# Shaping a nanobody against a Sulfobacillus DUF488 protein

Our target is a DUF488 domain-containing protein from Sulfobacillus.

Target sequence: MRAILIARIKEGTPSDFYRILVDRLWPRGIRKDQTFWQEWLPEVAPSTQLRRYFHGHWDDLDTFRIRYLHELRNNTSSQLQRLFTLVQTRPVALLTFSRDIERSQVPILREFLKREAHDE

Starting nanobody, numbered sequentially along its chain: QVQLQESGGGLVQPGGSLRLSCAASGDISRFFRMGWYRQSPGKQRELVATIFGLGATKHVYSVKGRFTISRENAKNAWYLQMNSLKPEDTGVYYCHAKAIGQPKSWGQGTQVTVSS

A model of the two together, with the target as the first chain:
């Protein structure tokens, strides 16, 4: 399996890493001609309902993790299938505009991708 | 759990062709990875070819240009077209698939023998 990095949208990553925005919403203040990513996959991000729940319960990361993993396991979108293809064929950087990347969805998504895509 | 069944194996002379089929008992549109492994006598299983959920393919170096993986979602099946077969291609070929949140599924295997 190829390397999976996590980074903020403006953070530099090695040039061979394919840069993917995994937030549901377009970052405020970023013009469409000023993108820092090569692809945007909003359908892999937490649902609007879960995102709003987490905003009101920011200290309950365990519940967020459980619910986000449930959403991922039930996600049938072509965007999640696209993401699984990308991480199995090339180095990928998962990008977010979240200020605290370690408390965002991105570490959870990375671990999910690594676990599910693991080849024997 | 989806069940997988291989068919199309057999005995063939070097330079010949075979087409393997993997039939799934359920909807394959949920698989993000499908493909083929093979196992020669006394060796570990090795990956041969993979087709991903959106159609990208990957073949190991030793079969590149000779084998082609493909799929038919409407028939819940994927295939391995094997051309220019060599004695080193002899082994049991297993189809495999992975869906999100499910264990990896394996077929029972089909024998391919390449000998003069």
């Amino acid at each position: 399996m190829r390397a999976i990095l996590i980074a903020r949208i403006k953070e530099g990553t090695p040039s061979d890493f394919y840069r993917i925005l995994v937030d549901r919403l377009w970052p405020r203040g970023i013009r469409k001609d000023q993108t820092f990513w090569q692809e945007w996959l909003p359908e892999v991000a937490p649902s609007t309902q879960l995102r709003r729940y987490f905003h009101g319960h920011w200290d309950d990361l365990d519940t967020f993790r459980i619910r986000y993993l449930h959403e991922l396991r039930n996600n049938t979108s072509s965007q999640l299938q696209r993401l699984f293809t990308l991480v199995q064929t090339r180095p990928v950087a998962l990008l977010t505009f979240s200020r605290d990347i370690e408390r965002s969805q991105v570490p959870i998504l990375r671990e999910f991708l690594k676990r599910e895509a693991h080849d024997e | 759990q989806v069940q997988l069944q291989e068919s199309g194996g057999g005995l063939v002379q070097p330079g010949g062709s075979l087409r393997l089929s993997c039939a799934a008992s359920g909807d394959i549109s949920r698989f993000f990875r499908m493909g083929w492994y093979r196992q020669s006598p006394g060796k570990q299983r090795e990956l041969v070819a993979t087709i991903f959920g959106l159609g990208a393919t990957k073949h190991v170096y030793s079969v590149k240009g000779r084998f082609t993986i493909s799929r038919e979602n409407a028939k819940n099946a994927w295939y391995l077209q094997m051309n220019s077969l060599k004695p080193e291609d002899t082994g049991v070929y297993y189809c495999h698939a992975k869906a999100i949140g499910q264990p990896k599924s394996w077929g029972q295997g089909t024998q391919v023998t390449v000998s003069s």

Every structure we look at, and the effect of every change, is a computational prediction rather than a measurement.

## Round 1: F32A

We begin with F32A in the binder's CDR1, where the phenylalanine rests against the target's F84, E116 and A117. Predicted binding is far better than that of the starting design, so we keep the change. Alanine touches only F84, while the binder's R33 now also reaches F84 and its K98 settles against E116. Perhaps the bulky ring was keeping its neighbors from seating well.

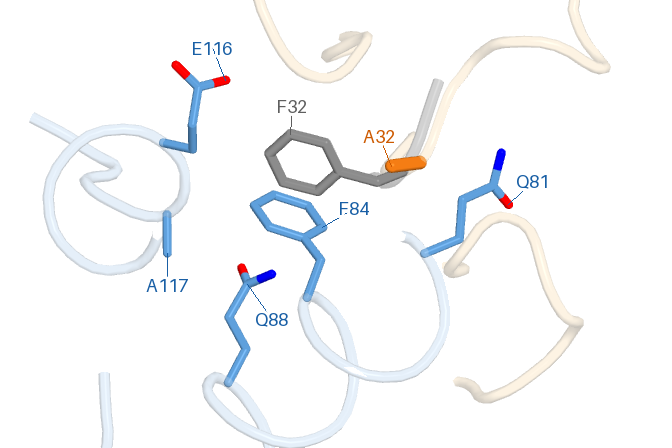
F32A near target F84, E116 and A117, with the old side chain gray, the new one orange and target residues blue. The close-ups each come from a single predicted structure, whose polar contacts are dashed; a bond that most other predictions lack is treated as absent in the text.

## Round 2: F52N, I100S

In CDR2, F52 lies on the target's T85, Q88 and T89; in CDR3, I100 meets its L80, Q81, F84 and F112. When you put F52N and I100S into the binder, predicted affinity falls sharply, and we drop both. No reliable pose emerges. Small polar side chains probably cannot cover these surfaces, though we cannot apportion the blame.

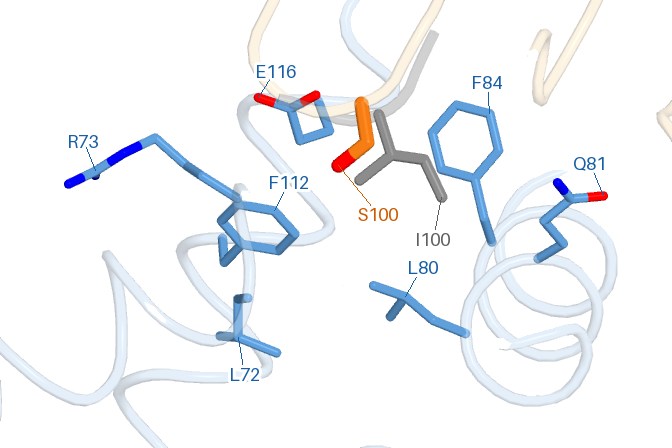
I100S, laid onto the earlier design's pose, near target L80, F84 and F112.

## Round 3: A32I, F52Y

A32 touches only the target's F84, and F52 still covers T85, Q88 and T89. Carrying A32I and F52Y, the binder is predicted to improve on the best design so far, and both changes stay. Isoleucine reaches F84, Q88 and E116, with a backbone hydrogen bond to Q88, while tyrosine keeps the old ring's partners. Isoleucine may fill space without phenylalanine's bulk, but either change could be responsible.

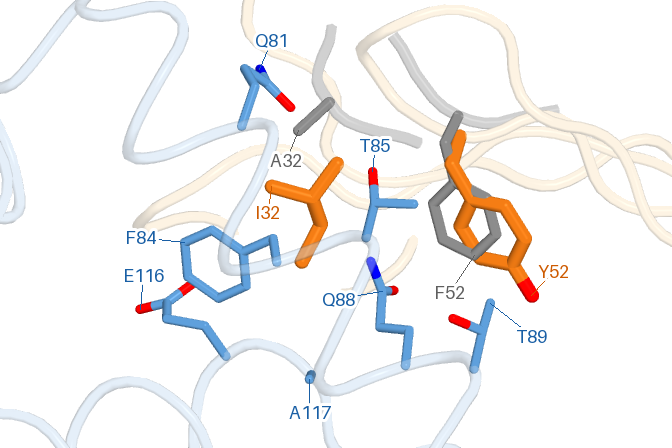
F52Y and A32I near target F84, T85, Q88, T89 and E116.

## Round 4: F31Y, Y52N, L54E, K98H

F31's backbone hydrogen-bonds to the target's Q81, Y52 covers T85, Q88 and T89, L54 leans on Q81 and R82, and CDR3's K98 forms a salt bridge with E116. With F31Y, Y52N, L54E and K98H, the complex is likely much looser, so we move on without them.

Y31 keeps the backbone bond, E54 pairs with R82, and both E54 and N52 hydrogen-bond to T85. H98 holds E116 by hydrogen bonds instead of a salt bridge. Losing that bridge and the ring at 52 may outweigh the new polar contacts.

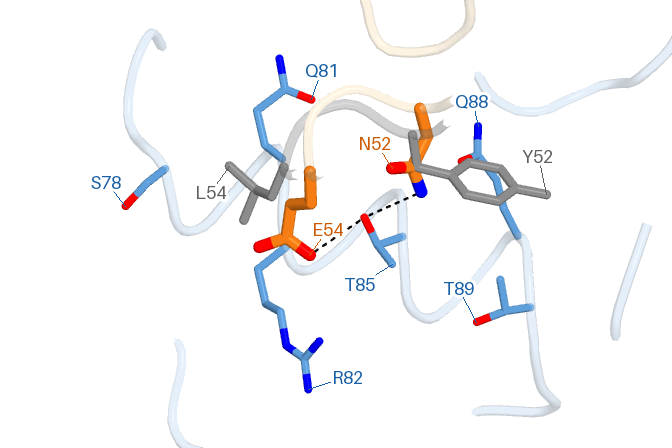
L54E and Y52N near target R82, T85, Q88 and T89.

## Round 5: R33F, G101V

CDR1's R33 hydrogen-bonds to the target's Q88 and the backbone of A117 and H118, and forms a salt bridge with D119. CDR3's G101 bonds through its backbone to E116. Predicted binding after R33F and G101V is far worse than that of the best design so far. We get no trustworthy pose. Phenylalanine cannot supply arginine's charge or hydrogen bonds, a plausible cause, though valine may contribute.

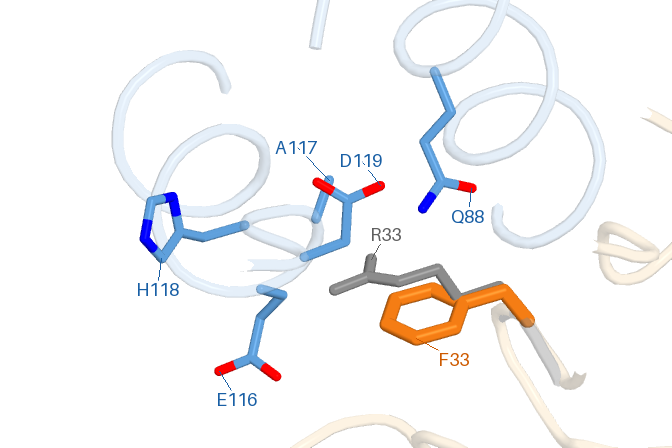
R33F near target Q88, A117, H118 and D119.

## Round 6: L54Y, I100A

L54 sits against the target's Q81 and R82, and I100 against F84 and F112. Put in L54Y and I100A, and predicted affinity drops steeply. Again the binder cannot be placed with confidence. As in round 2, we have shortened I100, which suggests the aromatic patch needs a larger hydrophobic partner, but neither round isolates that change.

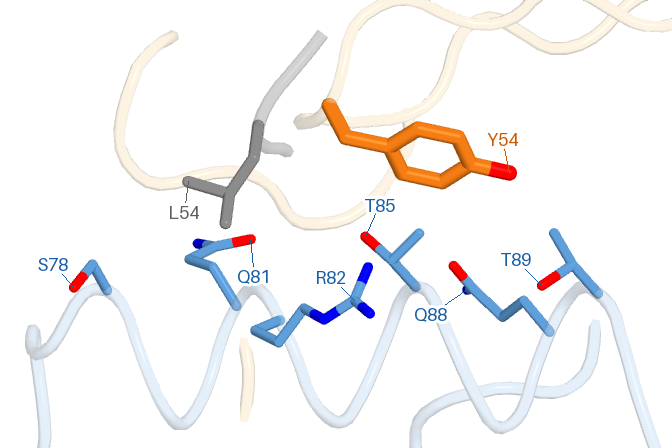
L54Y near target Q81, R82 and T85.

## Round 7: K58E

CDR2's K58 sits near the target's R2, positive beside positive. Carrying K58E, the binder is essentially unchanged in predicted binding, and we stay with lysine. The glutamate only grazes T89 and forms no salt bridge with R2, so this position probably contributes little.

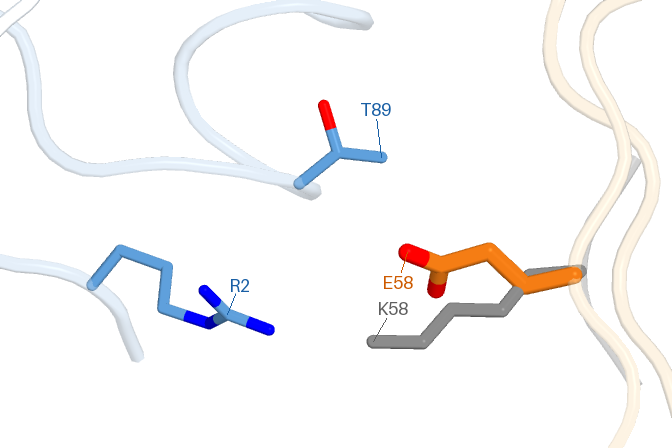
K58E near target R2 and T89.

## Round 8: G53A

G53, in CDR2, just brushes the target's Q81 and T85. With G53A, the complex is likely looser than with the best design so far. The new methyl group presses on Q81, while the binder's R33 stops packing against Q88 and its I100 loses F112. Even this small addition may nudge the binder out of position.

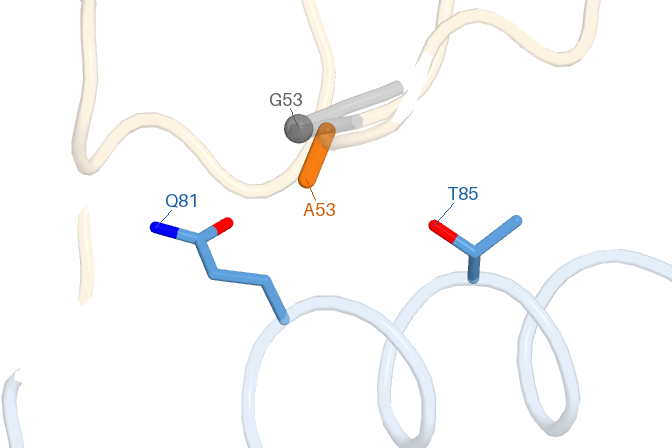
G53A near target Q81 and T85.

## Round 9: Y52I

We return to Y52, spread across the target's T85, Q88 and T89. Predicted binding after Y52I is worse. Isoleucine keeps Q88 and T89 but misses T85, and the binder's F31 loses its bond to Q81. A broad ring seems to span this stretch of helix better than a branched side chain.

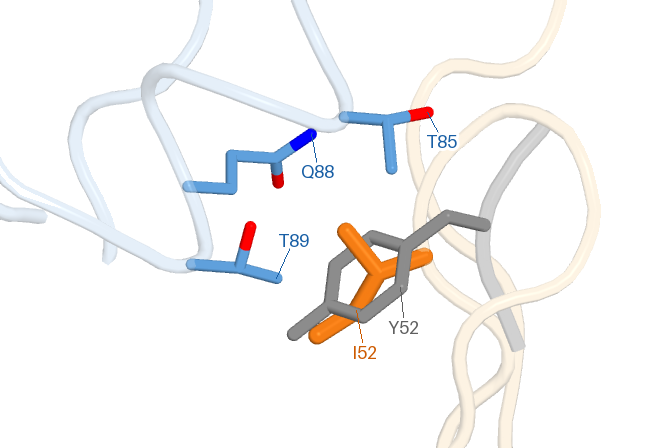
Y52I near target T85, Q88 and T89.

## Round 10: R33L

R33 ties together the target's Q88, A117, H118 and D119. When you put R33L into the binder, predicted affinity falls a long way. Leucine scarcely reaches Q88, the polar network disappears, and the neighboring I32 loses its backbone bond to Q88. This single change argues that the site needs arginine's reach, charge and hydrogen-bond donors.

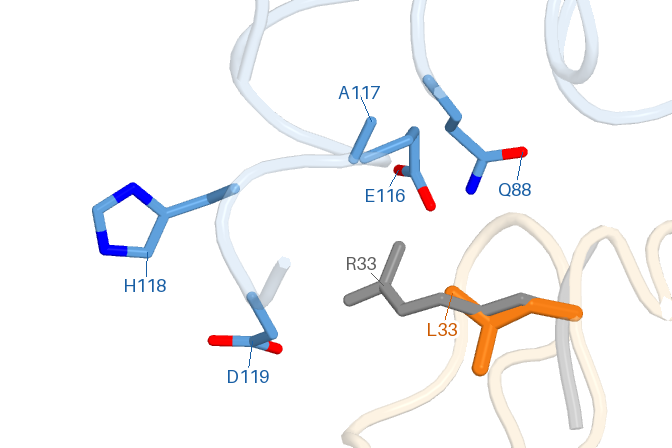
R33L near target Q88, A117, H118 and D119.

## Round 11: I32V, Y52F

I32 contacts the target's F84, Q88 and E116, and Y52 its T85, Q88 and T89. Carrying I32V and Y52F, the binder is predicted to bind less well. Phenylalanine keeps tyrosine's partners, while valine touches F84, E116 and A117 but lets go of Q88. That loss may explain the result, although the missing hydroxyl at 52 could also matter.

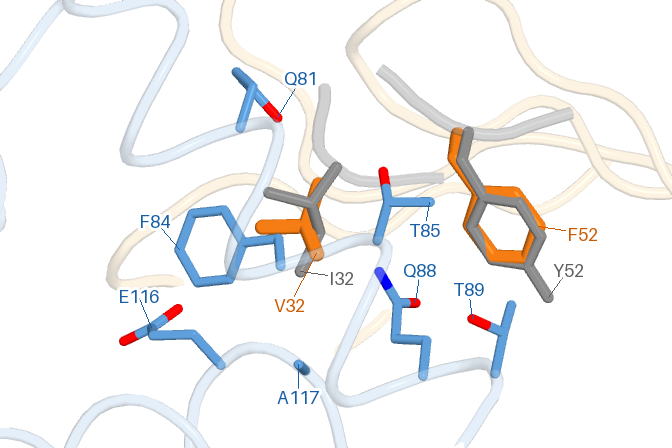
I32V and Y52F near target F84, T85, Q88 and T89.

## Round 12: Y52H

Now Y52H puts a different ring over the target's T85, Q88 and T89. The complex is likely looser than with the best design so far. Histidine retains only Q88, so its smaller, more polar ring apparently covers too little of the helix.

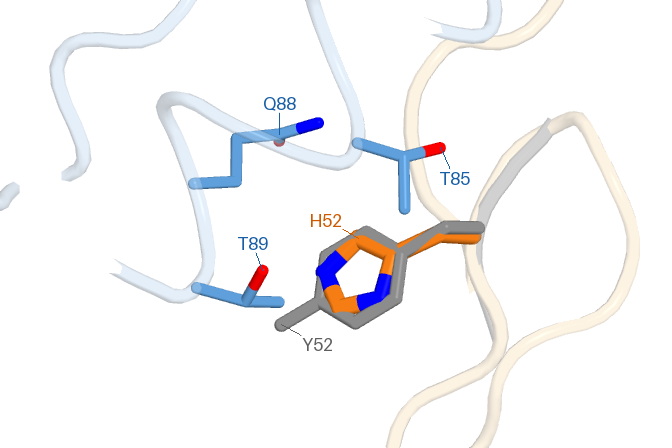
Y52H near target T85, Q88 and T89.

## Round 13: G53Q, L54N, A56S, K58Q

Along CDR2, G53 skims the target's Q81 and T85, L54 rests on Q81 and R82, A56 grazes T85, and K58 lies near R2. Predicted binding after G53Q, L54N, A56S and K58Q is far worse. N54 shifts onto T85, the other new residues make only glancing contact, and the binder's Y52 loses T85. Crowding at 53 would fit round 8, but we cannot single it out.

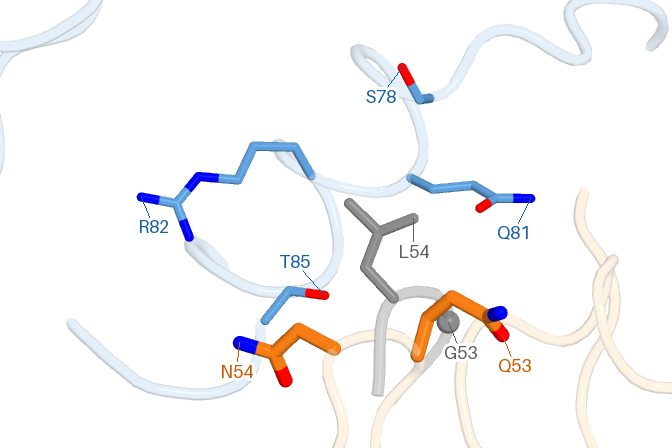
L54N and G53Q near target Q81, R82 and T85.

## Round 14: I32F, I100P

I32 and I100 share the target's F84, with I32 also reaching Q88 and E116, and I100 reaching F112. Put in I32F and I100P, and predicted affinity plunges. There is no dependable pose to inspect. The ring may crowd position 32, while proline may both uncover the aromatic patch and constrain CDR3.

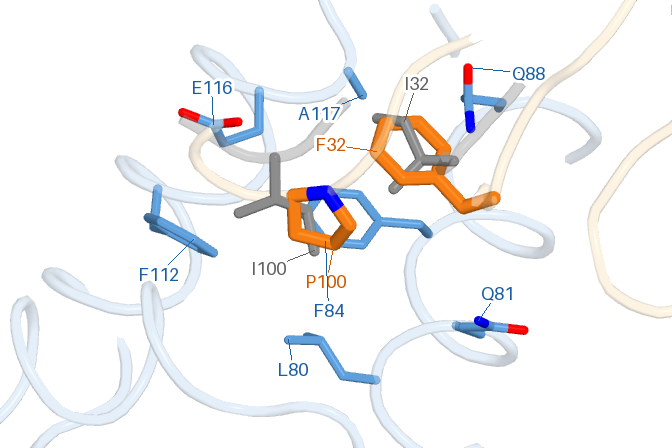
I32F and I100P near target F84, Q88, F112 and E116.

## Round 15: F31L, Y52F, L54G, I100P

Against the target, F31 bonds to Q81, Y52 covers T85, Q88 and T89, L54 meets Q81 and R82, and I100 meets F84 and F112. Carrying F31L, Y52F, L54G and I100P, the binder is severely impaired in predicted binding. Its placement is again uncertain. Replacing I100 is the thread shared with rounds 2, 6 and 14, though stripping the side chain from 54 could also cost contact.

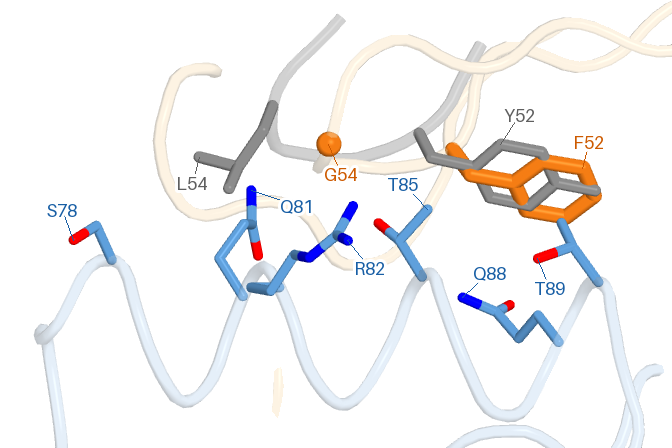
Y52F and L54G near target Q81, R82, T85 and Q88.

## Round 16: S29R, R30Y, L54D, G101D

In CDR1, S29's backbone bonds to the target's Q81, and R30 bonds to the backbone of R73 and N75. L54 rests on Q81 and R82, and G101's backbone bonds to E116. With S29R, R30Y, L54D and G101D, the complex is likely tighter than with the best design so far, and we carry all four forward.

R29 keeps the backbone bond, and Y30 lies against N74 and T76. D54 forms a salt bridge with R82 and hydrogen-bonds to T85. D101 pairs with R73 and keeps its backbone bond to E116, despite their like charges. Matching acids to target arginines plausibly helps, but no change is isolated, and a similar bridge from E54 did not rescue round 4.

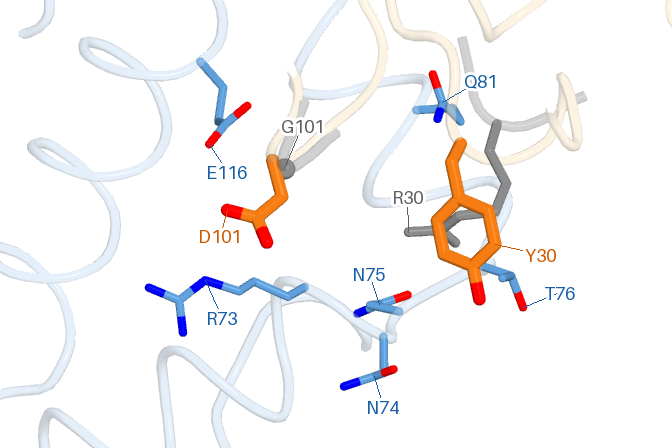
R30Y and G101D near target R73, N74, T76 and E116.

## Round 17: I32F

I32 now contacts the target's F84, Q88, E116 and A117. Predicted binding after I32F is worse than that of the best design so far. The ring touches the same residues but loses the backbone bond to Q88, while the binder's Y30 leaves N74 and its K98 stops packing against E116. As in round 1, phenylalanine looks too bulky here.

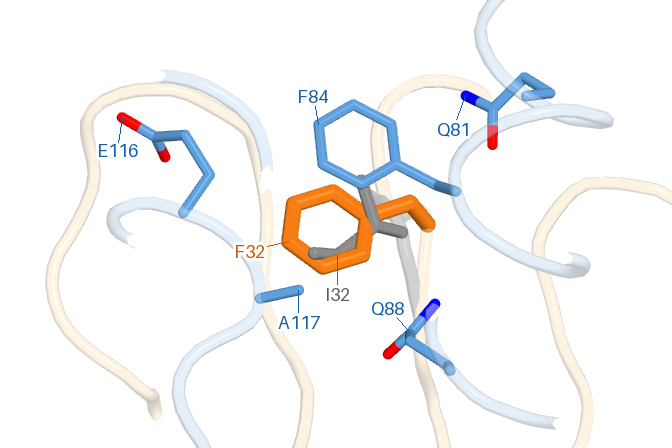
I32F near target F84, Q88, E116 and A117.

## Round 18: R29D, Y30I, D101P, K104R

R29 bonds to the target's Q81, Y30 lies on N74 and T76, D101 links R73 and E116, and CDR3's K104 skims D119 and E120. When you put in R29D, Y30I, D101P and K104R, predicted affinity falls sharply. D29 moves to T76 and I30 to Q81, while P101 gives up both the R73 salt bridge and the E116 backbone bond. R104 gains a salt bridge with D119, apparently too little to compensate.

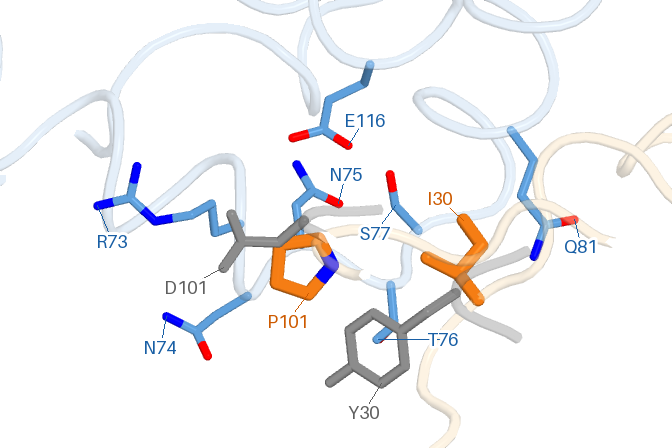
Y30I and D101P near target R73, N74, T76 and E116.

## What this target wants

Our best design comes from round 16 and carries S29R, R30Y, F32I, F52Y, L54D and G101D. It has a confidently modelled interface and is predicted to bind far better than the starting nanobody.

Final sequence: QVQLQESGGGLVQPGGSLRLSCAASGDIRYFIRMGWYRQSPGKQRELVATIYGDGATKHVYSVKGRFTISRENAKNAWYLQMNSLKPEDTGVYYCHAKAIDQPKSWGQGTQVTVSS

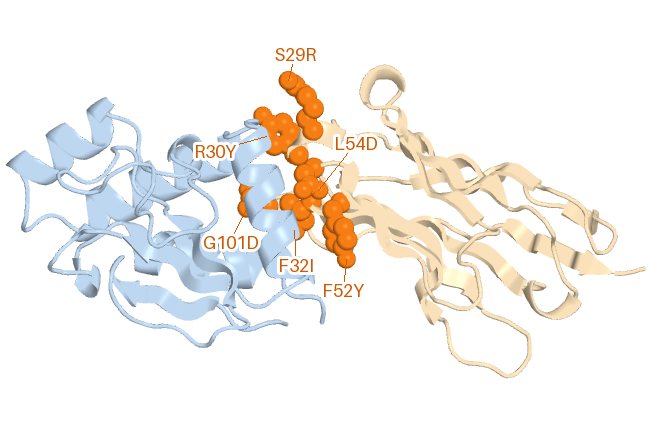
The final complex, with the target pale blue, the binder pale orange and side chains that differ from the start as orange spheres.

The predictions favor a hydrophobic center around the target's F84, with isoleucines at binder positions 32 and 100, the latter also reaching F112. Beside it, they favor tyrosine at 52 across T85, Q88 and T89, glycine at 53, and especially arginine at 33, linking Q88 to the target's A117, H118 and D119.

With less certainty, they favor complementary charges around that center: binder K98 against E116, D54 against R82, and D101 against R73. R29 and Y30 arrive with those aspartates, so their own value is unresolved, and position 58 seems to matter little.

The predictions argue against phenylalanine at 32, smaller side chains at 52, added bulk at 53 and a hydrophobic replacement for R33. They also caution against serine, alanine or proline at 100, although those always come with other changes.